A binder for this site has to satisfy two kinds of chemistry at once. The target, a PepSY domain-containing protein from Archaea, presents a surface where positively charged side chains from a helix and neighboring strands surround a greasy strip. Acidic groups on the binder can pair with the positive charges, but the strip needs nonpolar side chains, and a charge buried against it without a partner is costly.

No laboratory measurement stands behind this account: every structure, and every verdict on binding, is a computed prediction.

Target: MLDFAQGVERVKKHMKLAFNIEDFNITMAKQEKDQTNEREVWRYNIEFISGGKQSKAMIEINATTGDVILFQRESQWRL

Starting design, a 90-residue minibinder: MSDAELDALIEEIARLLGRVLASSSAAEAAEFVDILEREGFSDSMIARVLERIIENPDNERGRNIRRAYERSPEDAIALAKMFLHDILEQ

This is the structural model for those sequences.
Amino acid sequence: MLDFAQGVERVKKHMKLAFNIEDFNITMAKQEKDQTNEREVWRYNIEFISGGKQSKAMIEINATTGDVILFQRESQWRL
Amino acid sequence: MSDAELDALIEEIARLLGRVLASSSAAEAAEFVDILEREGFSDSMIARVLERIIENPDNERGRNIRRAYERSPEDAIALAKMFLHDILEQ
């Protein structure tokens, strides 16, 4: 099962591959059980600059496999 | 290339990607990447490949790609790239 730092490395890889972003801040990290799918997840809130504008997002990592489960920008957190 | 020939190619590539995601085979992942590079697939064509594998996903990676695709094809492509990189690096 991944620890905090291993989850951070997964987030870094995703941000670089998907957005070519290496410079971001993690503002929250929490390991929790996803009751719907009965699995352990790491949830990270991140902040970064994109197109000259501050952006916020949440990313979920499967704590067992290290796979990215979900990526949501702040504008998508409700809809 | 005719529309029918392109559709057949996309179906074949989708079957290969589905096997790669289910098996985590580095050899099949390398073959998949080599085919995409040789054929020069655009992001729009890759999105069509992903549409095929997310119709009835039978593994967690496929289901995660479908969830990403529902938000944007770009997010699904990014996720698939990450899975392929992981498989190739094992």

On the target, the positive charges include Arg10 and Lys13 on the helix and Arg39 and Arg73 on the strands. The greasy strip includes Leu17, Ala18, Val68, Ile69, Leu70 and Phe71, with acidic Asp67 at its edge. The binder meets this surface with its fourth and fifth helices. Each step below mutates the best design so far, which changes only when computed binding goes up.

## Step 1: Asp86→His

Problem: Asp86 sits on the binder's helix 5, facing the target's helix. Can histidine, which is larger and mostly neutral, replace this acid?

Solution: Computed binding goes down, so Asp86 stays. In the starting model it forms salt bridges with the target's Arg10 and Lys13, despite an uncomfortable closeness to the target's Asp67, another acid. With His86 the calculation settles on no reliable pose, so new contacts can't be read. The likely reason is the loss of a negative charge between two positive ones.

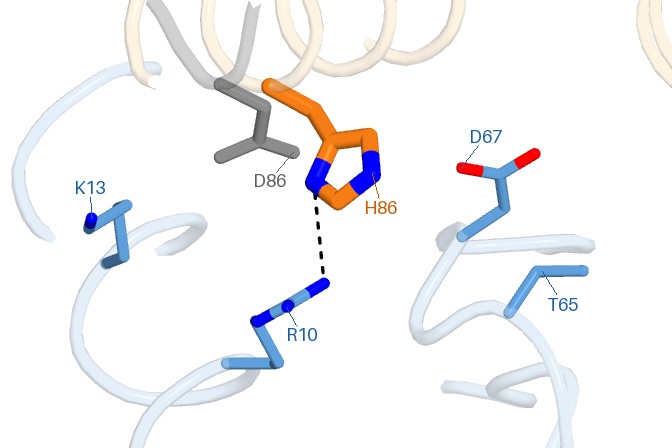
Close-up of Asp86→His, with the old side chain in gray, the new one in orange, and the target's Arg10, Lys13, Thr65 and Asp67 in blue. Each close-up shows one of several predicted models, with close polar atoms joined by dashes; the text counts only contacts that most of the models share.

## Step 2: Glu60→Thr/Ala78→Ser

Problem: Glu60 opens helix 4 and Ala78 lies on helix 5. What happens when the acid becomes a short, neutral threonine and the alanine gains a hydroxyl?

Solution: The pair is disfavored by the calculation, and the starting design remains the best. Glu60 had a salt bridge with the target's Arg39 and a hydrogen bond to its Asn62, while Ala78 rested against the target's Ala18. The mutant's placement is too uncertain to show what replaces them. Threonine can't supply the lost charge, which may matter, but the two mutations aren't separated.

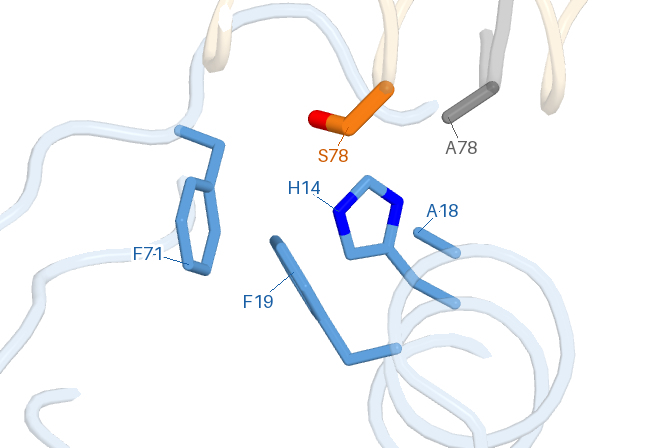
Close-up of Ala78→Ser beside the target's His14, Ala18, Phe19 and Phe71.

## Step 3: Met82→Arg/Glu89→Gln

Problem: Met82 is in the middle of the helix 5 contact surface, and Glu89 is near the chain's end. Can the first take a positive charge while the second gives up a negative one?

Solution: Not according to the model: computed binding falls, and neither mutation is kept. Met82 nestles among the target's Arg10, Lys13, His14, Leu17 and Val68, and Glu89 forms a salt bridge with Lys13. The new pose can't be trusted in detail. Both changes make the binder more positive near target residues that are already positive, a plausible cause, though their shares are unknown.

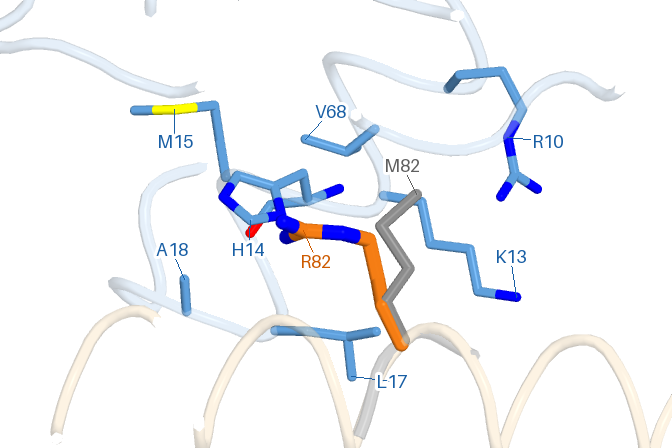
Close-up of Met82→Arg, laid onto the earlier design's pose, with target residues including Arg10, Lys13, His14, Leu17 and Val68.

## Step 4: Glu60→Leu/Leu79→Val

Problem: Glu60 comes up again, this time with a greasy replacement, while Leu79 on helix 5 is trimmed to valine. Does oil serve better than charge at position 60?

Solution: Computed binding drops, and the best design so far keeps both original residues. Glu60 pairs with the target's Arg39 and hydrogen-bonds to Asn62; Leu79 covers Val68. No dependable pose emerges for the mutant. Leucine can do neither of Glu60's polar jobs, which probably hurts, but the smaller side chain at position 79 could contribute too.

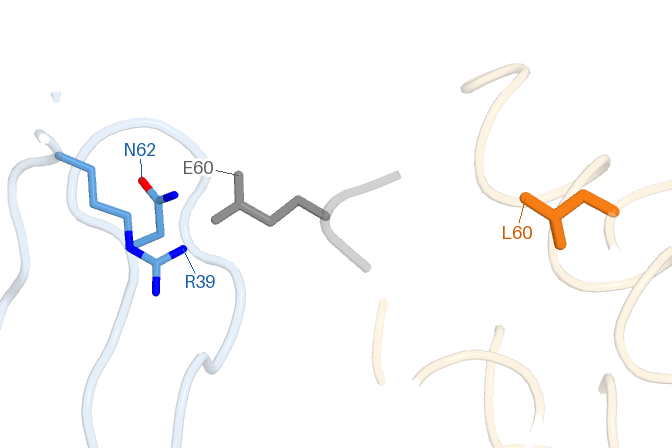
Close-up of Glu60→Leu, laid onto the earlier design's pose, with the target's Arg39 and Asn62.

## Step 5: Glu60→Ile/Asp75→Gln

Problem: Isoleucine is another greasy option for position 60. It arrives with a second mutation near the start of helix 5, where Asp75 loses its charge. How does the pair fare?

Solution: It is disfavored, and the starting design stands. Glu60 again gives up its modelled links to the target's Arg39 and Asn62, whereas Asp75 has no steady contact to lose in this design. That points toward position 60, but only as an inference, because the mutant pose is unclear and the mutations come together.

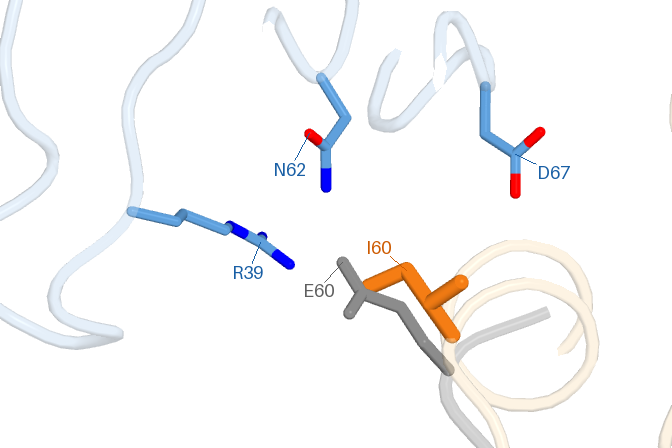
Close-up of Glu60→Ile, laid onto the earlier design's pose, with the target's Arg39, Asn62 and Asp67.

## Step 6: Glu60→Gln/Asp86→Glu

Problem: These are gentler swaps. Glutamine matches glutamate's size without its charge, and glutamate keeps aspartate's charge on a longer arm. Is similar good enough?

Solution: The calculation still says no: predicted binding declines, and both mutations are dropped. At stake are Glu60's contacts with the target's Arg39 and Asn62, and Asp86's salt bridges with Arg10 and Lys13. With no firm pose for the mutant, this pair alone can't say whether the lost charge or the longer acid is to blame.

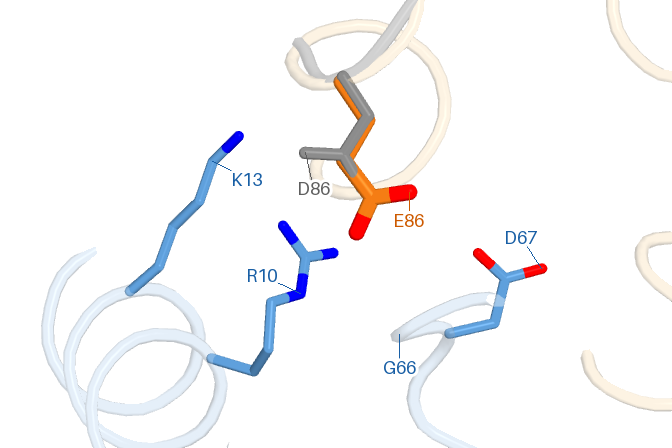
Close-up of Asp86→Glu, laid onto the earlier design's pose, with the target's Arg10, Lys13, Gly66 and Asp67.

## Step 7: Glu60→Gln

Problem: Now the glutamine stands alone at the start of helix 4. Does removing just this charge matter?

Solution: It does in the model, where computed binding goes down and Glu60 is retained. Glutamine can still hydrogen-bond, as Glu60 does with the target's Asn62, but it can't form a salt bridge with Arg39. The missing charge is therefore the likeliest reason, although the mutant's pose is again unresolved. This single change is enough to hurt without help from position 86.

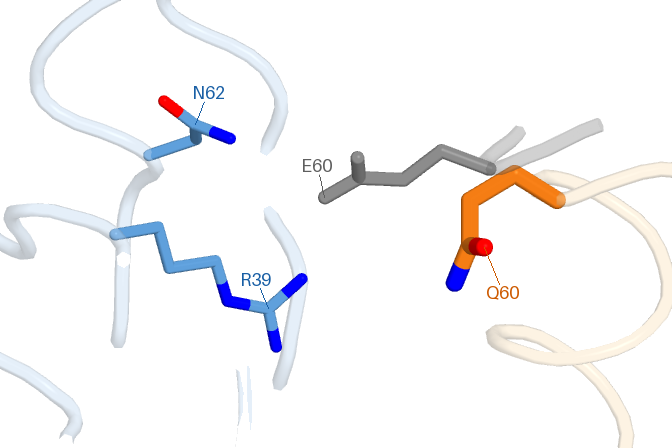
Close-up of Glu60→Gln beside the target's Arg39 and Asn62.

## Step 8: Asn59→Gly/Ser72→Asp

Problem: Asn59 and Ser72 lie in the loops on either side of helix 4, and neither steadily touches the target. Can mutations outside the contact surface change binding?

Solution: Computed binding rises by a large margin, and this double mutant becomes the best design so far. Neither new residue touches the target, but the whole pose shifts. Asn64's side chain now hydrogen-bonds to the target's backbone at Ile69 and lies against Leu70, and Asp75 reaches Phe71. In exchange, Glu60 loses its hydrogen bond to Asn62, and Arg61 loses its salt bridge with Asp67. The loops may act by repositioning the helices; how much each mutation contributes is unknown.

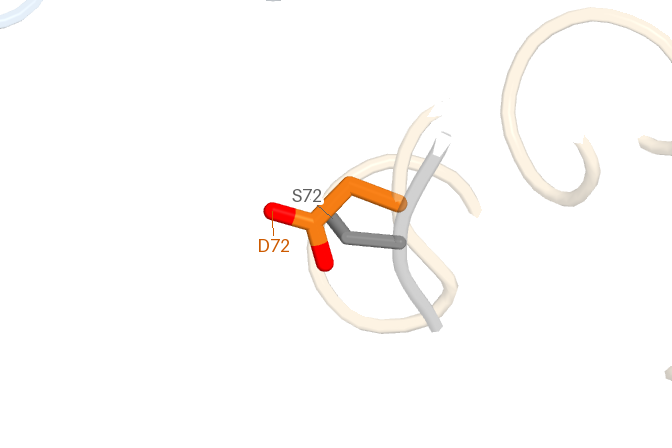
Close-up of Ser72→Asp, with the old binder laid onto the new pose and no target residue near enough to draw.

## Step 9: Lys81→Tyr/Asp86→Ser

Problem: In the shifted pose, both positions lie on helix 5. Can an aromatic ring at 81 make up for replacing the acid at 86 with a small, neutral serine?

Solution: The pair is strongly disfavored, so the design from step 8 carries on. Asp86 now has a salt bridge with the target's Arg10, a hydrogen bond to His14 and contacts with Asp67 and Val68; Ser86 keeps only light touches. Tyr81 meets Leu17 as faintly as Lys81 did, and Met82's new contact with Ile59 doesn't compensate. Losing the acid's charge is the probable cause, though the mutations aren't tested apart.

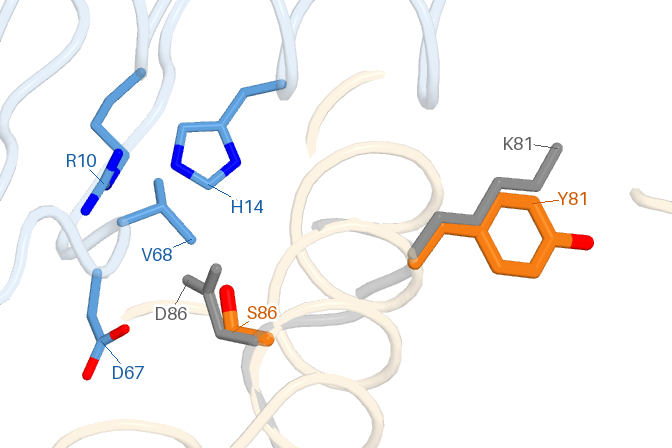
Close-up of Asp86→Ser and Lys81→Tyr, with the target's Arg10, His14, Asp67 and Val68.

## Step 10: Arg71→Ala

Problem: Arg71 ends helix 4 with a long, positively charged side chain. Is it useful there, or would a small alanine do?

Solution: The calculation favors alanine, and Arg71→Ala joins the best design so far. Arg71 had only a slight brush with the target's Gln72 and Arg73. Ala71 sits against Gln76, and the backbone of the binder's Arg67 gains a hydrogen bond to that same residue, at the price of Met82's contact with Phe71. Removing a bulky positive charge near the target's Arg73 may let the helix end sit closer.

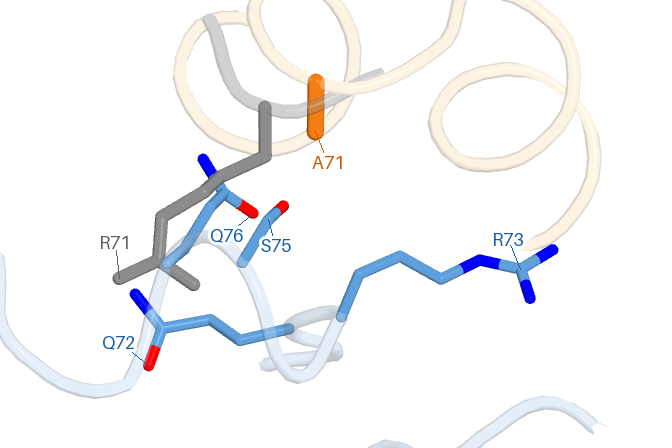
Close-up of Arg71→Ala, with the target's Gln72, Arg73, Ser75 and Gln76.

## Step 11: Asn64→Arg/Ala71→Arg

Problem: Helix 4 now receives two arginines, one in place of Asn64 and one restoring the original residue at 71. Can it accommodate them?

Solution: Computed binding falls steeply, and both mutations are rejected. Asn64 had been hydrogen-bonding to the target's backbone at Ile69 and resting on Leu70, while Ala71 lay against Gln76. The mutant has no trustworthy pose to compare. Two large positive side chains replacing small neutral ones is a reasonable suspect, but this step can't divide the blame.

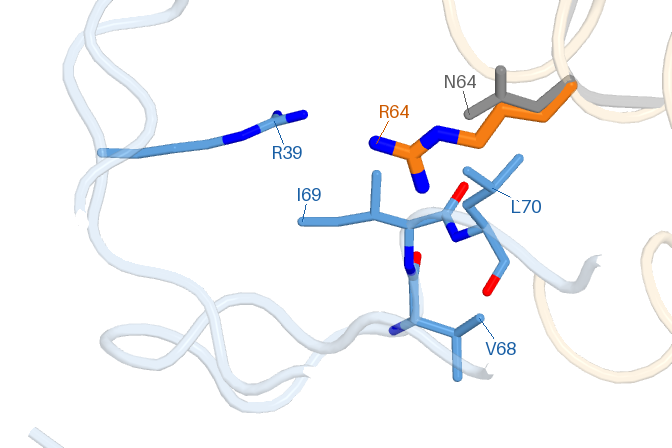
Close-up of Asn64→Arg, laid onto the earlier design's pose, with the target's Arg39, Val68, Ile69 and Leu70.

## Step 12: Ala71→Arg/Asp86→His

Problem: Arginine returns to 71, now alongside histidine at 86. Does the improved pose tolerate this pair?

Solution: It is heavily disfavored, and Ala71 and Asp86 both remain. The design had Ala71 against the target's Gln76, and Asp86 bound to Arg10 and His14 while also contacting Asp67 and Val68. What the mutant does instead is not clear from its model. The pair adds one positive charge and removes a negative one beside a largely positive site, a likely handicap whose two parts stay entangled here.

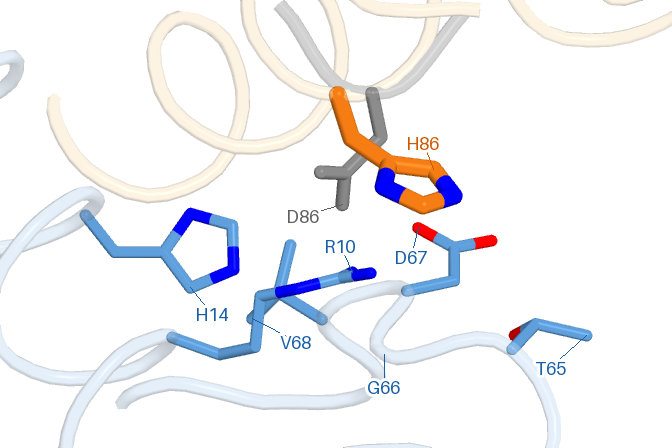
Close-up of Asp86→His, with target residues including Arg10, His14, Asp67 and Val68.

## Step 13: Asp86→His

Problem: Histidine is now alone at position 86, in the improved design. Is this one mutation harmful in the new pose?

Solution: Yes, by a wide margin in the calculation, and Asp86 is kept. This time the contacts are readable. His86 still lies against the target's Asp67 and Val68 and still hydrogen-bonds to the backbone of Val68, but the salt bridge with Arg10 and the hydrogen bond to His14 are gone. The acid's lost charge best fits the drop.

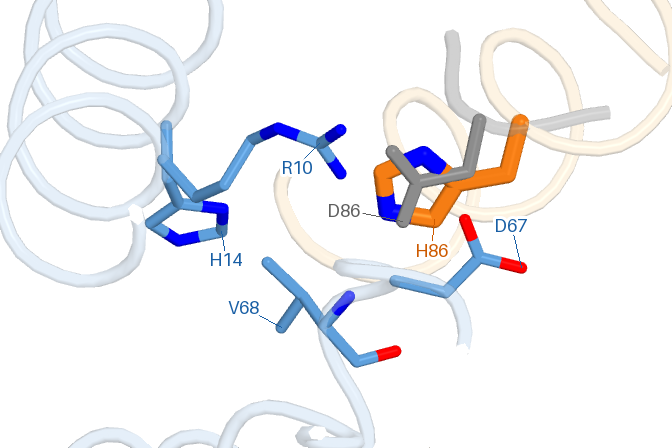
Close-up of Asp86→His beside the target's Arg10, His14, Asp67 and Val68.

## Step 14: Ala22→Pro

Problem: Ala22 belongs to helix 1, away from the target. Does a proline matter so far from the interface?

Solution: Predicted binding plunges, and Ala22 stays. There is no direct contact to lose, so the interface doesn't explain the result, and the mutant's pose is not dependable. Proline lacks the backbone hydrogen that helices use for their internal bonds, so a disturbed helix 1 is a fair inference.

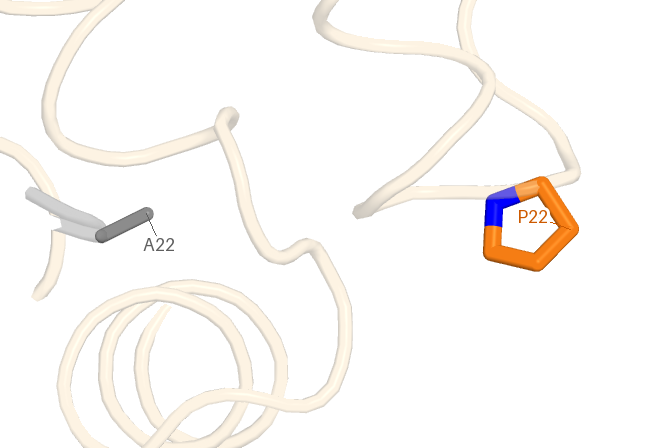
Close-up of Ala22→Pro, laid onto the earlier design's pose, with no target residue near enough to draw.

## Step 15: Asn64→Arg

Problem: Asn64→Arg now comes without a partner. Can a long, charged side chain take over from asparagine in the middle of helix 4?

Solution: The model strongly disfavors it, and Asn64 is retained. Its side chain's hydrogen bond to the target's backbone at Ile69 and its contact with Leu70 are what the mutation puts at risk. Arginine's extra bulk and charge probably fit poorly beside Leu70, though no firm pose shows where it goes. The mutation is damaging even with Ala71 in place.

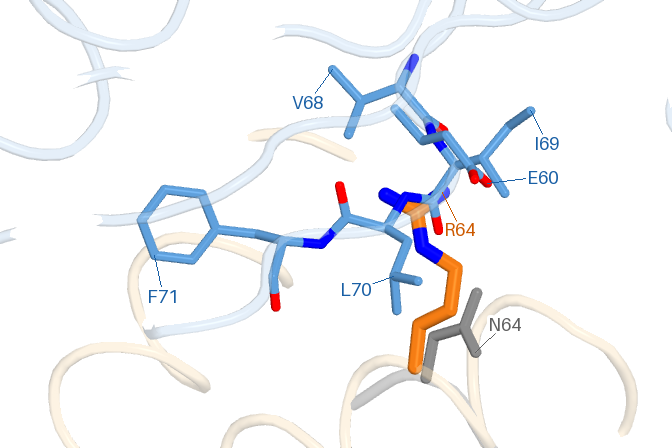
Close-up of Asn64→Arg, laid onto the earlier design's pose, with the target's Glu60, Val68, Ile69, Leu70 and Phe71.

## Step 16: Asn64→Arg/Glu74→Gly

Problem: The same arginine is joined by a glycine at Glu74, at the start of helix 5. Does the second mutation change the picture?

Solution: Computed binding is again far lower, and the best design so far is untouched. Asn64's contacts with the target's Ile69 and Leu70 are again at stake, while Glu74 makes no steady contact. Asn64→Arg is already enough to cause a large drop, so any separate effect of the glycine stays hidden, and the uncertain pose offers no clue.

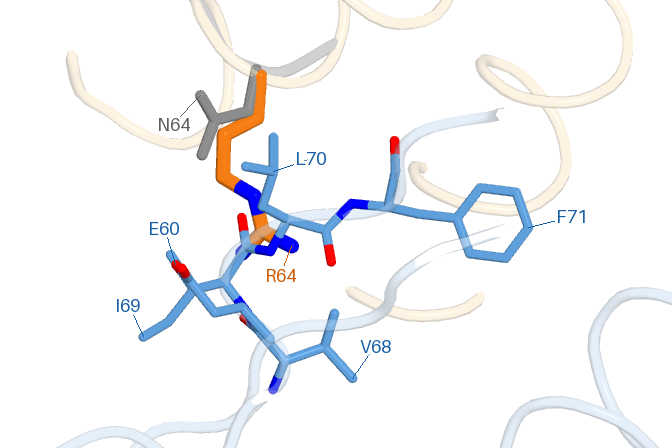
Close-up of Asn64→Arg, laid onto the earlier design's pose, with the target's Glu60, Val68, Ile69, Leu70 and Phe71.

## Step 17: Arg67→Lys

Problem: Arg67 sits on helix 4, one turn before its end. Lysine keeps the positive charge but has a different tip. Does the swap matter?

Solution: Hardly: computed binding is essentially level, and the design keeps Arg67. The backbone hydrogen bond to the target's Gln76 survives, as it can with either side chain, while the contact with Leu70 disappears. That side-chain contact seems to count for little in the prediction.

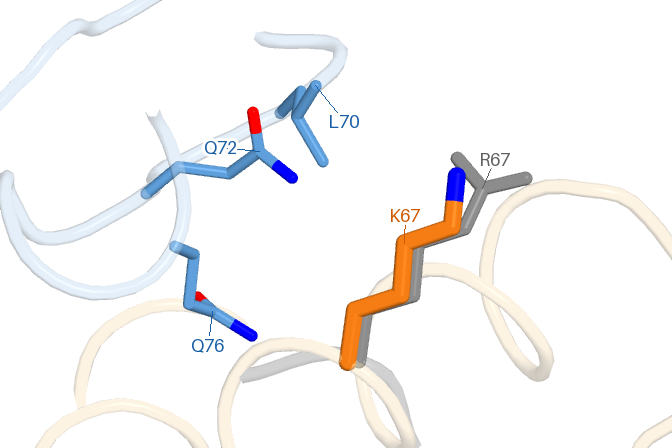
Close-up of Arg67→Lys, with the target's Leu70, Gln72 and Gln76.

## Step 18: Val20→Ile/Ala22→Pro

Problem: Proline returns to helix 1, now with a slightly larger greasy residue at position 20. Can isoleucine rescue it?

Solution: No rescue appears; the pair is far worse by calculation, and neither mutation is kept. Neither position touches the target before or after, and Met82 even gains a contact with Ile59. The interface therefore doesn't account for the loss. Proline's poor fit within a helix remains the likelier explanation.

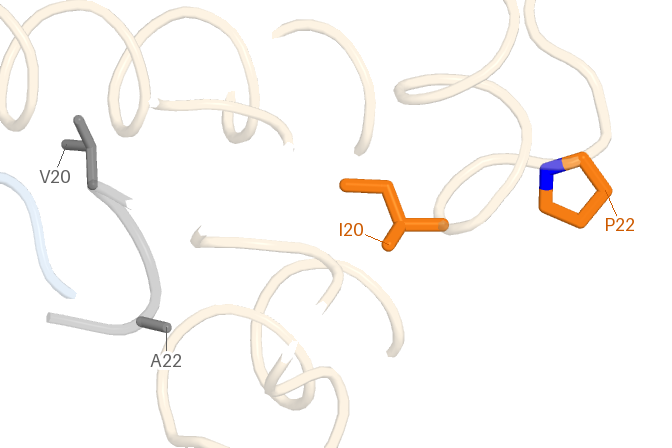
Close-up of Val20→Ile and Ala22→Pro, with the old binder laid onto the new pose and no target residue near enough to draw.

## Step 19: Phe83→Gln

Problem: Phe83 is an aromatic residue on helix 5, facing the target's greasy strip. Could a polar glutamine work there?

Solution: Computed binding goes down, and Phe83 stays. The ring lies against the target's Val68 and Ile69, whereas Gln83 only grazes Val68. New salt bridges form, from Arg61 to Asp67 and from Glu74 to Arg73, but Asn64 loses Leu70 and Arg67 loses its backbone bond to Gln76. Exchanging a greasy ring for a polar chain on a nonpolar patch likely costs more than the new charge pairs return.

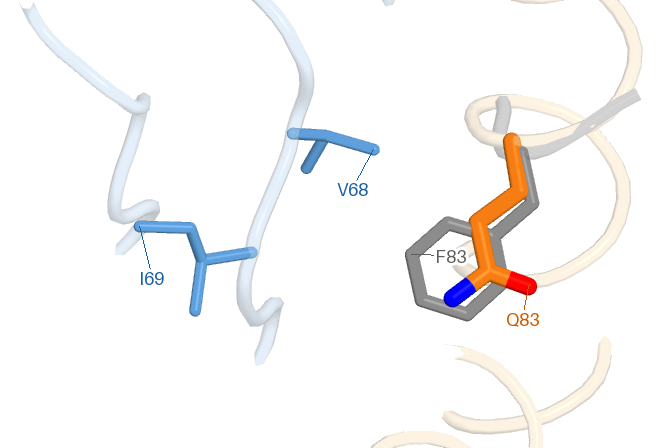
Close-up of Phe83→Gln beside the target's Val68 and Ile69.

## The overall best

The best design overall is the one from step 10. It carries Asn59→Gly, Ser72→Asp and Arg71→Ala, and its computed binding is far better than the starting design's.

Final design: MSDAELDALIEEIARLLGRVLASSSAAEAAEFVDILEREGFSDSMIARVLERIIENPDGERGRNIRRAYEADPEDAIALAKMFLHDILEQ

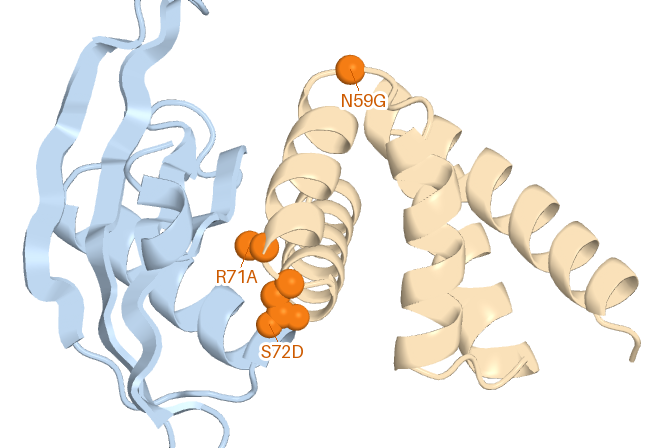
The whole final complex, with the target in pale blue, the binder in pale orange, and the side chains that differ from the start as orange spheres.

## What this target wants from a binder

The predictions favor acids opposite the target's positive charges. At position 86, aspartate meets Arg10 and His14, and histidine alone is worse in both poses; glutamate was seen only beside a harmful mutation, so it remains open. At position 60, glutamate pairs with Arg39. Glutamine alone is worse there, and threonine, leucine and isoleucine also fare worse, though each came with a partner. Asp75 and Glu89 form modelled salt bridges with Arg73 and Lys13, but neither was tested alone.

Against the greasy strip, the predictions favor nonpolar side chains on helix 5. Phe83 covers Val68 and Ile69 better than glutamine does. Met82 touches His14, Ala18 and Val68, and arginine there looks unpromising, with the doubt that it was tried only in a pair.

Helix 4 calls for compact residues where it comes close. Asn64 suits the backbone at Ile69, and arginine in its place is strongly disfavored. Alanine beats arginine at 71, while position 67 accepts arginine or lysine about equally.

Finally, the predictions favor looking beyond the contacts. The loop pair Gly59 and Asp72 improves the pose without touching the target, though their separate shares are unknown, and a proline inside helix 1 is best avoided.